Designing an antibody Fv against an addiction module antitoxin

The target is an addiction module antitoxin from Pseudomonadota, possibly just one domain of the protein. The site lies mainly near its N-terminus, where loops and helices present a mix of hydrophobic and charged side chains.

Target sequence: MNEPLLDYDPASALRDPQAIALFMADAFETGDAGYIAKALGVVARAKGMTELAHETGLSREQLYRSFSEKGNPTLKTLLAVMRALGLDMTARVHGAS

Starting Fv: VH: QVQLVQSGAEVRKPGASVTVSCKTSGYTFTDHDIVWVRQAPGQGLEWMGVINPNSDITYFAQKFKGRVTLTRDTSTSTVFMELSSLRSDDTAIYYCARIVLYVIRGRIFTSFDFWGQGTLVTVSS VL: DIVMTQSPLSLPVTPGEAASISCRSSQSLLVITGYNALDWYLQKPGQSPQLLIYLASNRYTGVPHRFSGSGSGTEFTLKISRVEAEDVGVYYCMQSRRNFTFGQGTKVEIK

Predicted starting complex, target first:
Amino acid sequence: MNEPLLDYDPASALRDPQAIALFMADAFETGDAGYIAKALGVVARAKGMTELAHETGLSREQLYRSFSEKGNPTLKTLLAVMRALGLDMTARVHGAS
Amino acid sequence: QVQLVQSGAEVRKPGASVTVSCKTSGYTFTDHDIVWVRQAPGQGLEWMGVINPNSDITYFAQKFKGRVTLTRDTSTSTVFMELSSLRSDDTAIYYCARIVLYVIRGRIFTSFDFWGQGTLVTVSS
Amino acid sequence: DIVMTQSPLSLPVTPGEAASISCRSSQSLLVITGYNALDWYLQKPGQSPQLLIYLASNRYTGVPHRFSGSGSGTEFTLKISRVEAEDVGVYYCMQSRRNFTFGQGTKVEIK
Repeated sequence: MNEPLLDYDPASALRDPQAIALFMADAFETGDAGYIAKALGVVARAKGMTELAHETGLSREQLYRSFSEKGNPTLKTLLAVMRALGLDMTARVHGAS
Repeated sequence: QVQLVQSGAEVRKPGASVTVSCKTSGYTFTDHDIVWVRQAPGQGLEWMGVINPNSDITYFAQKFKGRVTLTRDTSTSTVFMELSSLRSDDTAIYYCARIVLYVIRGRIFTSFDFWGQGTLVTVSS
Repeated sequence: DIVMTQSPLSLPVTPGEAASISCRSSQSLLVITGYNALDWYLQKPGQSPQLLIYLASNRYTGVPHRFSGSGSGTEFTLKISRVEAEDVGVYYCMQSRRNFTFGQGTKVEIK
């Protein structure tokens, strides 16, 4: 019985805090909820879903669902995950920079 | 300074297995994935597989699935590649290399920025 | 799989002359505007490969300015403005858009 091979996913190495912050900042700038949820899924998988689940108090299943392209995590869930990733939330004037 | 130091040359008979080690230094071991690339005599380069040393997740080129095992020991910052069921056409220099990421506008790009010195594995009767 | 094709496979050059190496991919390597998943590596005789160019056009740390990369999509070029004796070796392009594939290599020699 042959199982299909997974393509290499370099997101698994996205564990440096500055790289994570830059990656997520770019995702937030899109303003696209599905894209943002997917981007958090990328970072969550890089940290390790089991450890992230323990730190946030969420099940691994909830994390996978919430942070897929079709996911729509609650603000509470988003903040819990960002805190576990060592990220703060802030606001800037749109388009200024 | 970043270094990847590989174990010494190996000679094996067909059907045997070989393990090549790749000891890293000069950076946080778990922050970078490690790729294995081989080069048969007078030939080009081909990737074999990648290990995430933090999660132990592995990826393999189709050609090597089922014959290559990648492991790591975080206490020694070392990655291991085992190639089993050796054939004479497995004679090659085997390299480990560090994967570095570039994050640009939410996209991830990869390069191999530091390479081990290579390990010659000779498979002969 | 993304296939990478280099030309020429052998490139004898006179010292001080320019050299140009071409690499084509079977699929576009353009990931986002201005950024292609394409590297160039040099393997000097008896040595491990070393990174020269990343993202098609960026020189890696310590790489002399005589090396330049260009191209986008499916066609890429590495240029050496004035070849020196230390530039001898085999040059490989590599795509990293989906897994990894190297070109066949271009052997640069002094004639």

Every structure and binding outcome here comes from computer models of the complex, not from measurement. Numbering runs sequentially along each chain. Binder residues are marked VH or VL, and unmarked residues belong to the target.

In the starting model, VH Y59 lies along L6 through D9, while VH V50, VH I99 and VL F100 surround Y8. VH CDR1 and CDR2 meet R15, VL CDR3 meets D7, and VH CDR3 reaches across P10, L14, A19 and F23. Each mutant is compared with the parent sequence, the best design up to that point.

What does VH Y59L/L101F do to binding? The pair is predicted to be harmful. In the parent sequence, VH Y59 covers L6 through D9 from CDR2, and VH L101 rests on A13 and L14 from CDR3. Leucine may cover less of the loop than tyrosine, or phenylalanine may crowd its neighbors, but the mutant has no reliable pose to distinguish these explanations.

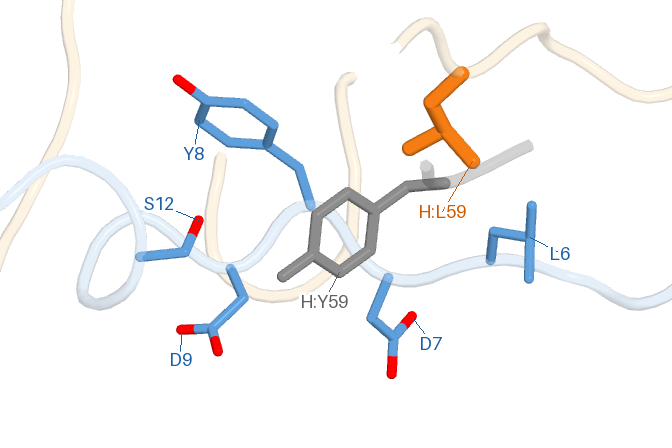
VH Y59L is shown by L6 through D9 and S12, with the old side chain gray, the new one orange and target residues blue. Each close-up shows one of several predicted models, with close polar atoms joined by dashes; some don't hold up in repeat predictions, and the text doesn't count them.

How does VH V103I fare? This CDR3 replacement is predicted to be harmless, though it brings no gain. Valine packs against A19, whereas the slightly larger isoleucine only grazes L14 and A19. The extra carbon seems to find little to do in this pose, and the parent sequence stands.

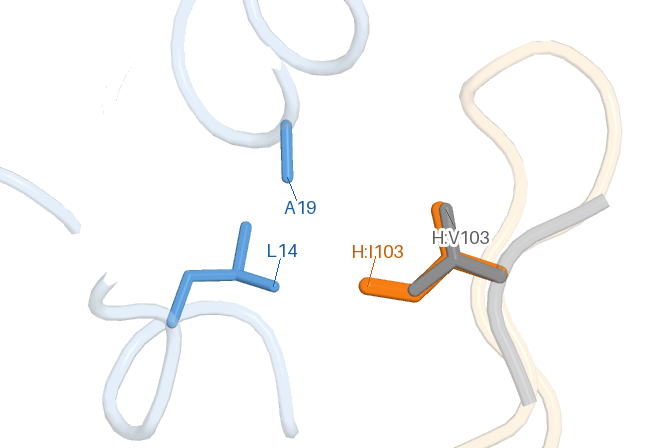
VH V103I is shown by L14 and A19, with the old binder overlaid on the new pose.

What follows from VL I32F/N58K? Predicted binding is essentially unchanged. These positions, in CDR1 and CDR2 respectively, make no lasting contact with the target before or after replacement. A salt bridge appears between VH D33 and R15, but the mutant is no better overall and is not kept.

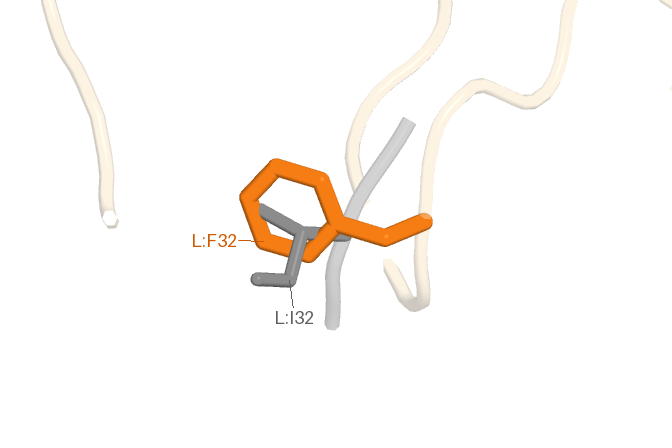
VL I32F is shown with no target residue near enough to draw.

What is the effect of VH Y59I/R105G? The model calls it harmful and finds no dependable pose. The tyrosine that spans L6 through D9 gives way to a smaller, branched side chain. VH R105 only brushes D26, although glycine there could loosen CDR3. Lost tyrosine packing is a plausible cause, but the two replacements cannot be separated.

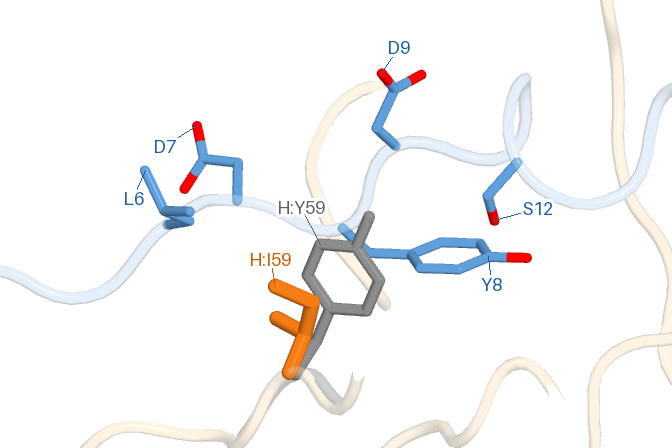
VH Y59I is shown by L6 through D9 and S12, overlaid on the earlier pose.

What happens when VH H32Y/V103I is combined with VL L30N? The combination is predicted to be helpful and becomes the parent sequence. VH I103 now packs against L22 and F23, a hydrophobic surface well suited to it, where valine met A19. In CDR1, VH Y32 lightly touches R15 and D16, while the histidine had no steady contact. VL position 30 stays clear of the target.

Nearby, VH D33 gains packing on A13 and a salt bridge to R15, although VH D31 comes close to the like-charged D16. Since VH V103I made no difference alone, the gain seems to need at least one of the other replacements.

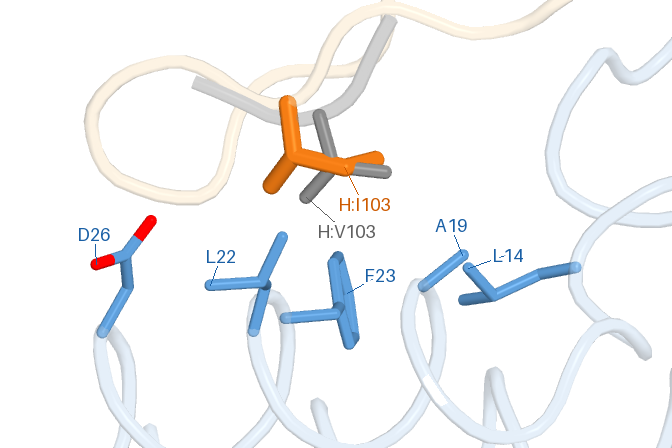
VH V103I is shown among L14, A19, L22, F23 and D26.

How does the design respond to VH Y59R/I99Y? This mutant is predicted to be very harmful, and its pose is uncertain. In the parent sequence, VH Y59 contacts D7, Y8, D9 and S12, and VH I99 in CDR3 packs against Y8. Arginine might seem a match for the aspartates, but it gives up the aromatic ring, while tyrosine at VH 99 may overfill the space beside Y8. Either could be responsible.

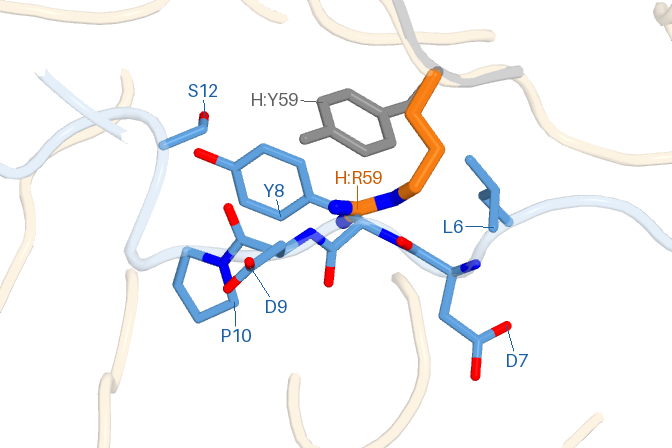
VH Y59R is shown by L6 through P10 and S12, overlaid on the earlier pose.

What does VL F100N do? On its own, it is predicted to be severely harmful. The CDR3 phenylalanine packs against Y8, and with asparagine the model no longer settles on a convincing complex. A small polar amide is probably a poor substitute for a broad nonpolar face next to the target's ring.

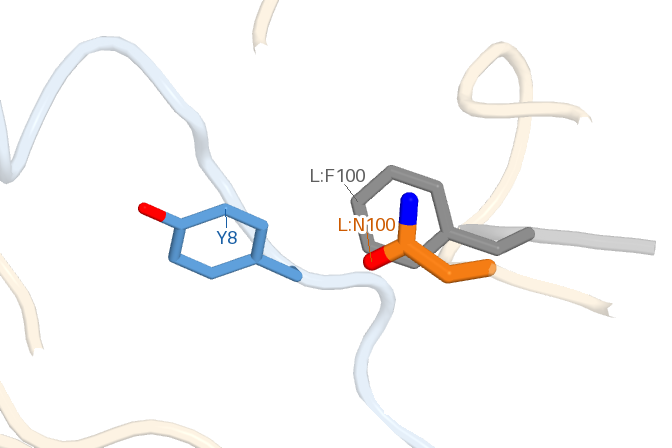
VL F100N is shown beside Y8.

What comes of VH I108V? The prediction is that it is harmful. Both CDR3 side chains touch P10 and A11, but valine contacts L14 where isoleucine reached F23. Elsewhere, VH D33 loses its contacts with S12 and A13, while VH Y59 gains a hydrogen bond to S12 and VH T110 packs on P10. The longer side chain may matter because it reaches F23.

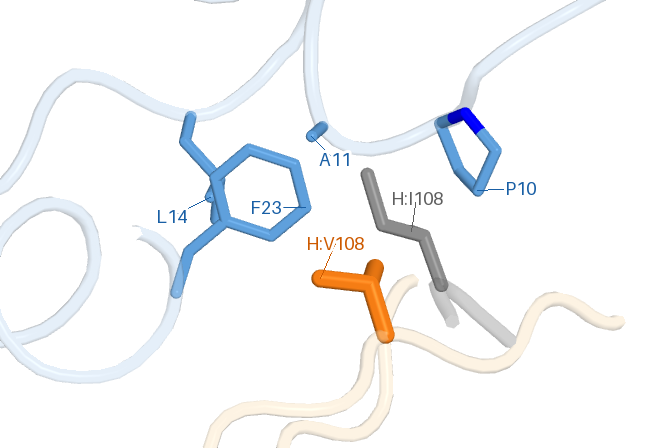
VH I108V is shown among P10, A11, L14 and F23.

Does VH R105K change anything? It is predicted to be harmless, with no advantage over the parent sequence, so arginine stays. Both residues form a hydrogen bond to D26 through the backbone. That bond does not require a particular side chain, and the positive charge is preserved, which probably explains the tolerance.

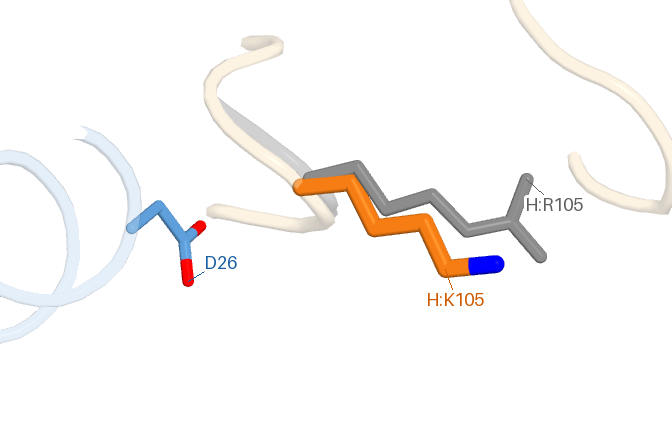
VH R105K is shown beside D26.

How does VL F100M compare with the parent sequence? Methionine is predicted to be harmful, though less so than asparagine. It still packs against Y8, and the wider interface shifts much as it did with VH I108V, including the loss of VH D33 contacts with S12 and A13. A flexible hydrophobic chain appears to stand in only partly for the flat, rigid ring.

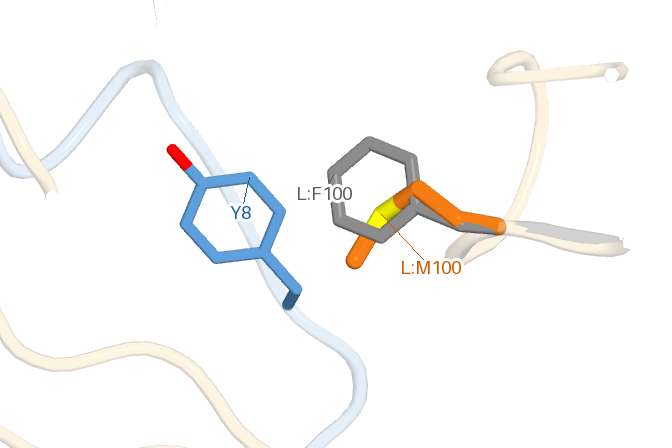
VL F100M is shown beside Y8, with the old binder overlaid on the new pose.

What is the result of VH I103Y? A strongly harmful effect is predicted. Isoleucine fits against L22 and F23, whereas the tyrosine mutant has no trustworthy pose. Since valine and isoleucine are both accommodated here, the likely trouble is the bulk of the ring or its polar hydroxyl.

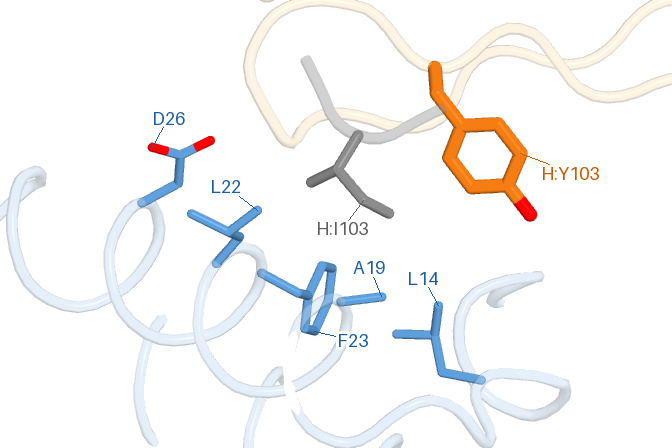
VH I103Y is shown among L14, A19, L22, F23 and D26.

What about VH I99V together with VL F100L? The model rates this pair harmful and cannot place the binder with confidence. Both original residues pack against Y8, and both replacements are smaller while remaining hydrophobic. Together they may leave the ring poorly enclosed, though the share of each is unknown.

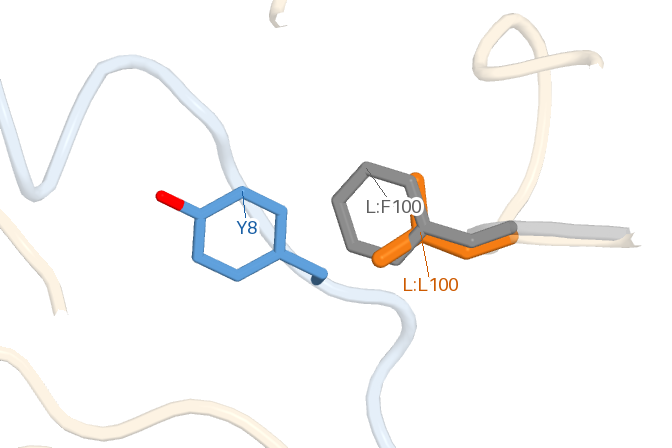
VL F100L is shown beside Y8, overlaid on the earlier pose.

How does VH P53Q/I103K turn out? It is predicted to be highly harmful, with no well-defined complex. VH P53 makes only glancing contact with R15, but its rigidity may help shape CDR2. Lysine at VH 103 brings a charge to the position that packed on L22 and F23. That is a plausible mismatch, although the lost proline could also contribute.

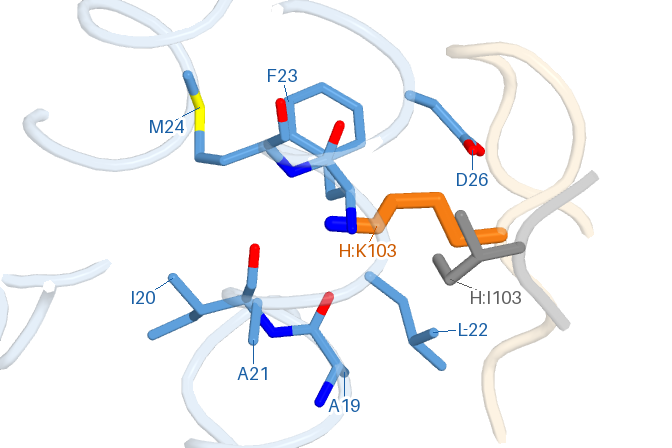
VH I103K is shown by A19 through M24 and D26, overlaid on the earlier pose.

What effect does VH T30S/N52D have? Predicted harm is large, and no reliable pose emerges. VH T30 makes a backbone hydrogen bond to R15, which serine could in principle retain. VH N52 bonds to R15 and to the backbone of S12. Aspartate might attract the arginine, but it cannot donate a hydrogen bond as asparagine does, and it adds negative charge near VH D33. This makes VH N52D the likelier suspect, though it is not tested alone.

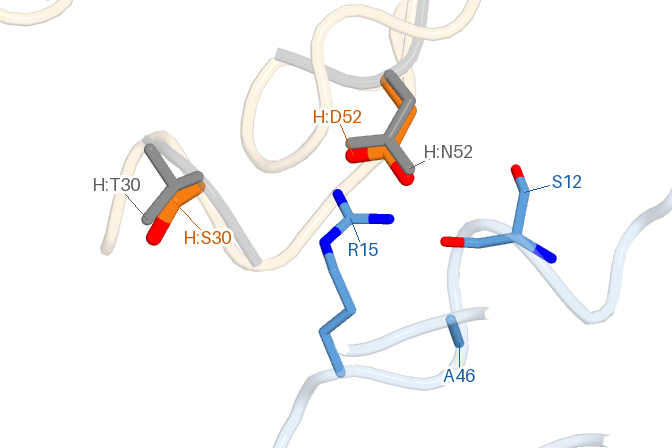
VH T30S/N52D is shown with S12, R15 and A46, overlaid on the earlier pose.

Does VH I104Y alter binding? It is predicted to be helpful, and the mutant becomes the parent sequence. This CDR3 position just skims D26 with either side chain. VH I108 gains packing on L14, while VH D33 loses contacts with S12 and A13 and VH N52 loses its bond to the S12 backbone. These contacts do not readily explain the gain.

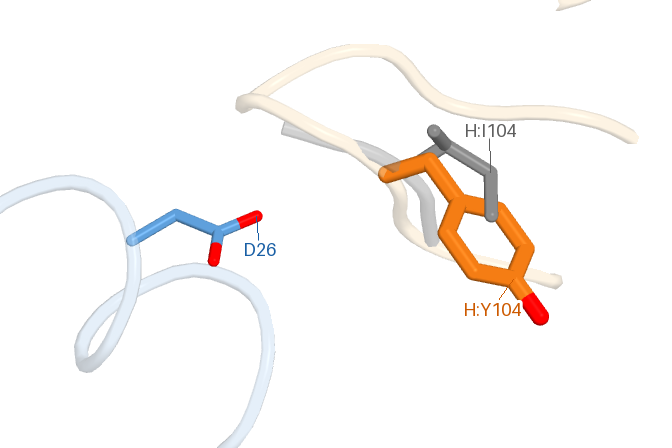
VH I104Y is shown beside D26.

What happens with VH I57G and VL N58K? Together they are predicted to be helpful, and both pass into the parent sequence. Neither CDR2 position holds a steady target contact before or after. VH D33 regains its packing on A13, and VH I108 loses L14. The benefit may be indirect, perhaps from glycine easing the shape of its loop. VL N58K brought no gain alongside VL I32F, but neither replacement here is tested alone.

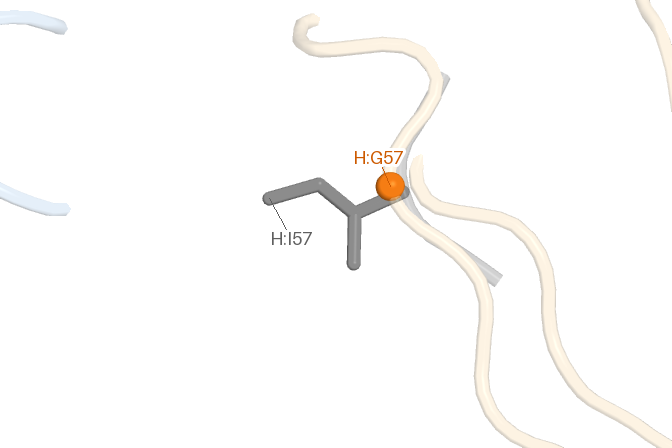
VH I57G is shown with no target residue near enough to draw.

How does VH D33T/N54R/Y59D perform? The three are predicted to be very harmful, leaving the pose unresolved. In the parent sequence, VH D33 hydrogen-bonds to Y8, packs against Y8 and A13, and forms a salt bridge with R15. VH N54 rests on R15, and VH Y59 covers L6 through Y8. The mutant removes the acidic partner of R15, puts a positive charge beside that arginine and swaps a ring for a negative charge near D7. Any of these could contribute.

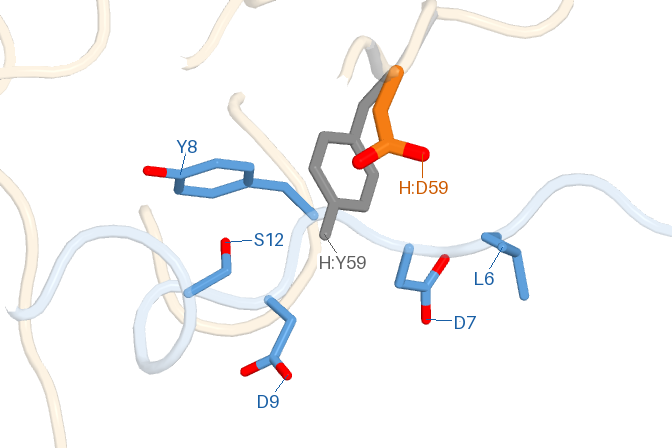
VH Y59D is shown by L6 through D9 and S12, overlaid on the earlier pose.

The best design overall carries VH H32Y/I57G/V103I/I104Y and VL L30N/N58K. It is predicted to bind far better than the starting Fv, with moderate confidence in the modeled interface. In this model, VH Y32 also forms a hydrogen bond to D16.

Final Fv: VH: QVQLVQSGAEVRKPGASVTVSCKTSGYTFTDYDIVWVRQAPGQGLEWMGVINPNSDGTYFAQKFKGRVTLTRDTSTSTVFMELSSLRSDDTAIYYCARIVLYIYRGRIFTSFDFWGQGTLVTVSS VL: DIVMTQSPLSLPVTPGEAASISCRSSQSLNVITGYNALDWYLQKPGQSPQLLIYLASKRYTGVPHRFSGSGSGTEFTLKISRVEAEDVGVYYCMQSRRNFTFGQGTKVEIK

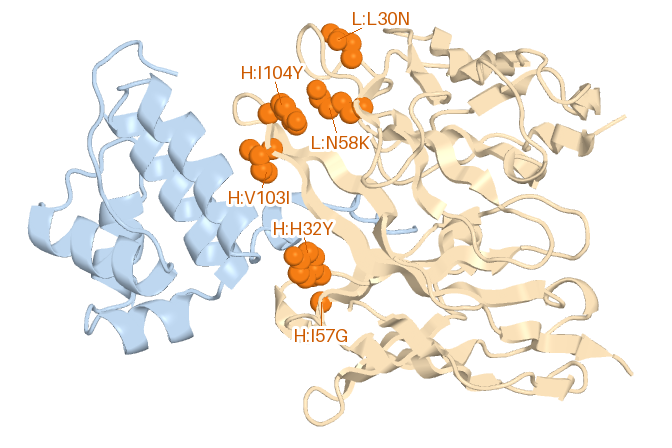
The whole final complex is shown with the target pale blue, the binder pale orange and side chains that differ from the start as orange spheres.

The predictions favor a binder that encloses Y8. Phenylalanine at VL 100 has the clearest support, with VH V50 and VH I99 completing the nonpolar surroundings. Tyrosine at VH 59 also appears worth keeping, since every mutant lacking it fares worse, although each carries other replacements too. Against the helical patches, the models favor medium-sized aliphatic side chains: VH L101 at A13 and L14, VH I103 at L22 and F23, and VH I108 at P10, A11 and F23.

The charged target residues are best served, in these models, by their existing polar partners. VH D33 and VH N52 hold R15, VL R98 and VL N99 hold D7, and VH Y32 meets D16. D26 is engaged through backbone bonds at VH 105 and VH 106, with arginine or lysine acceptable at VH 105 and tyrosine preferred to isoleucine at VH 104. The predictions argue against smaller or polar substitutes for the ring at VL 100, a shorter side chain at VH 108, and a bulky or probably a charged one at VH 103. They also suggest caution in changing the charges around R15.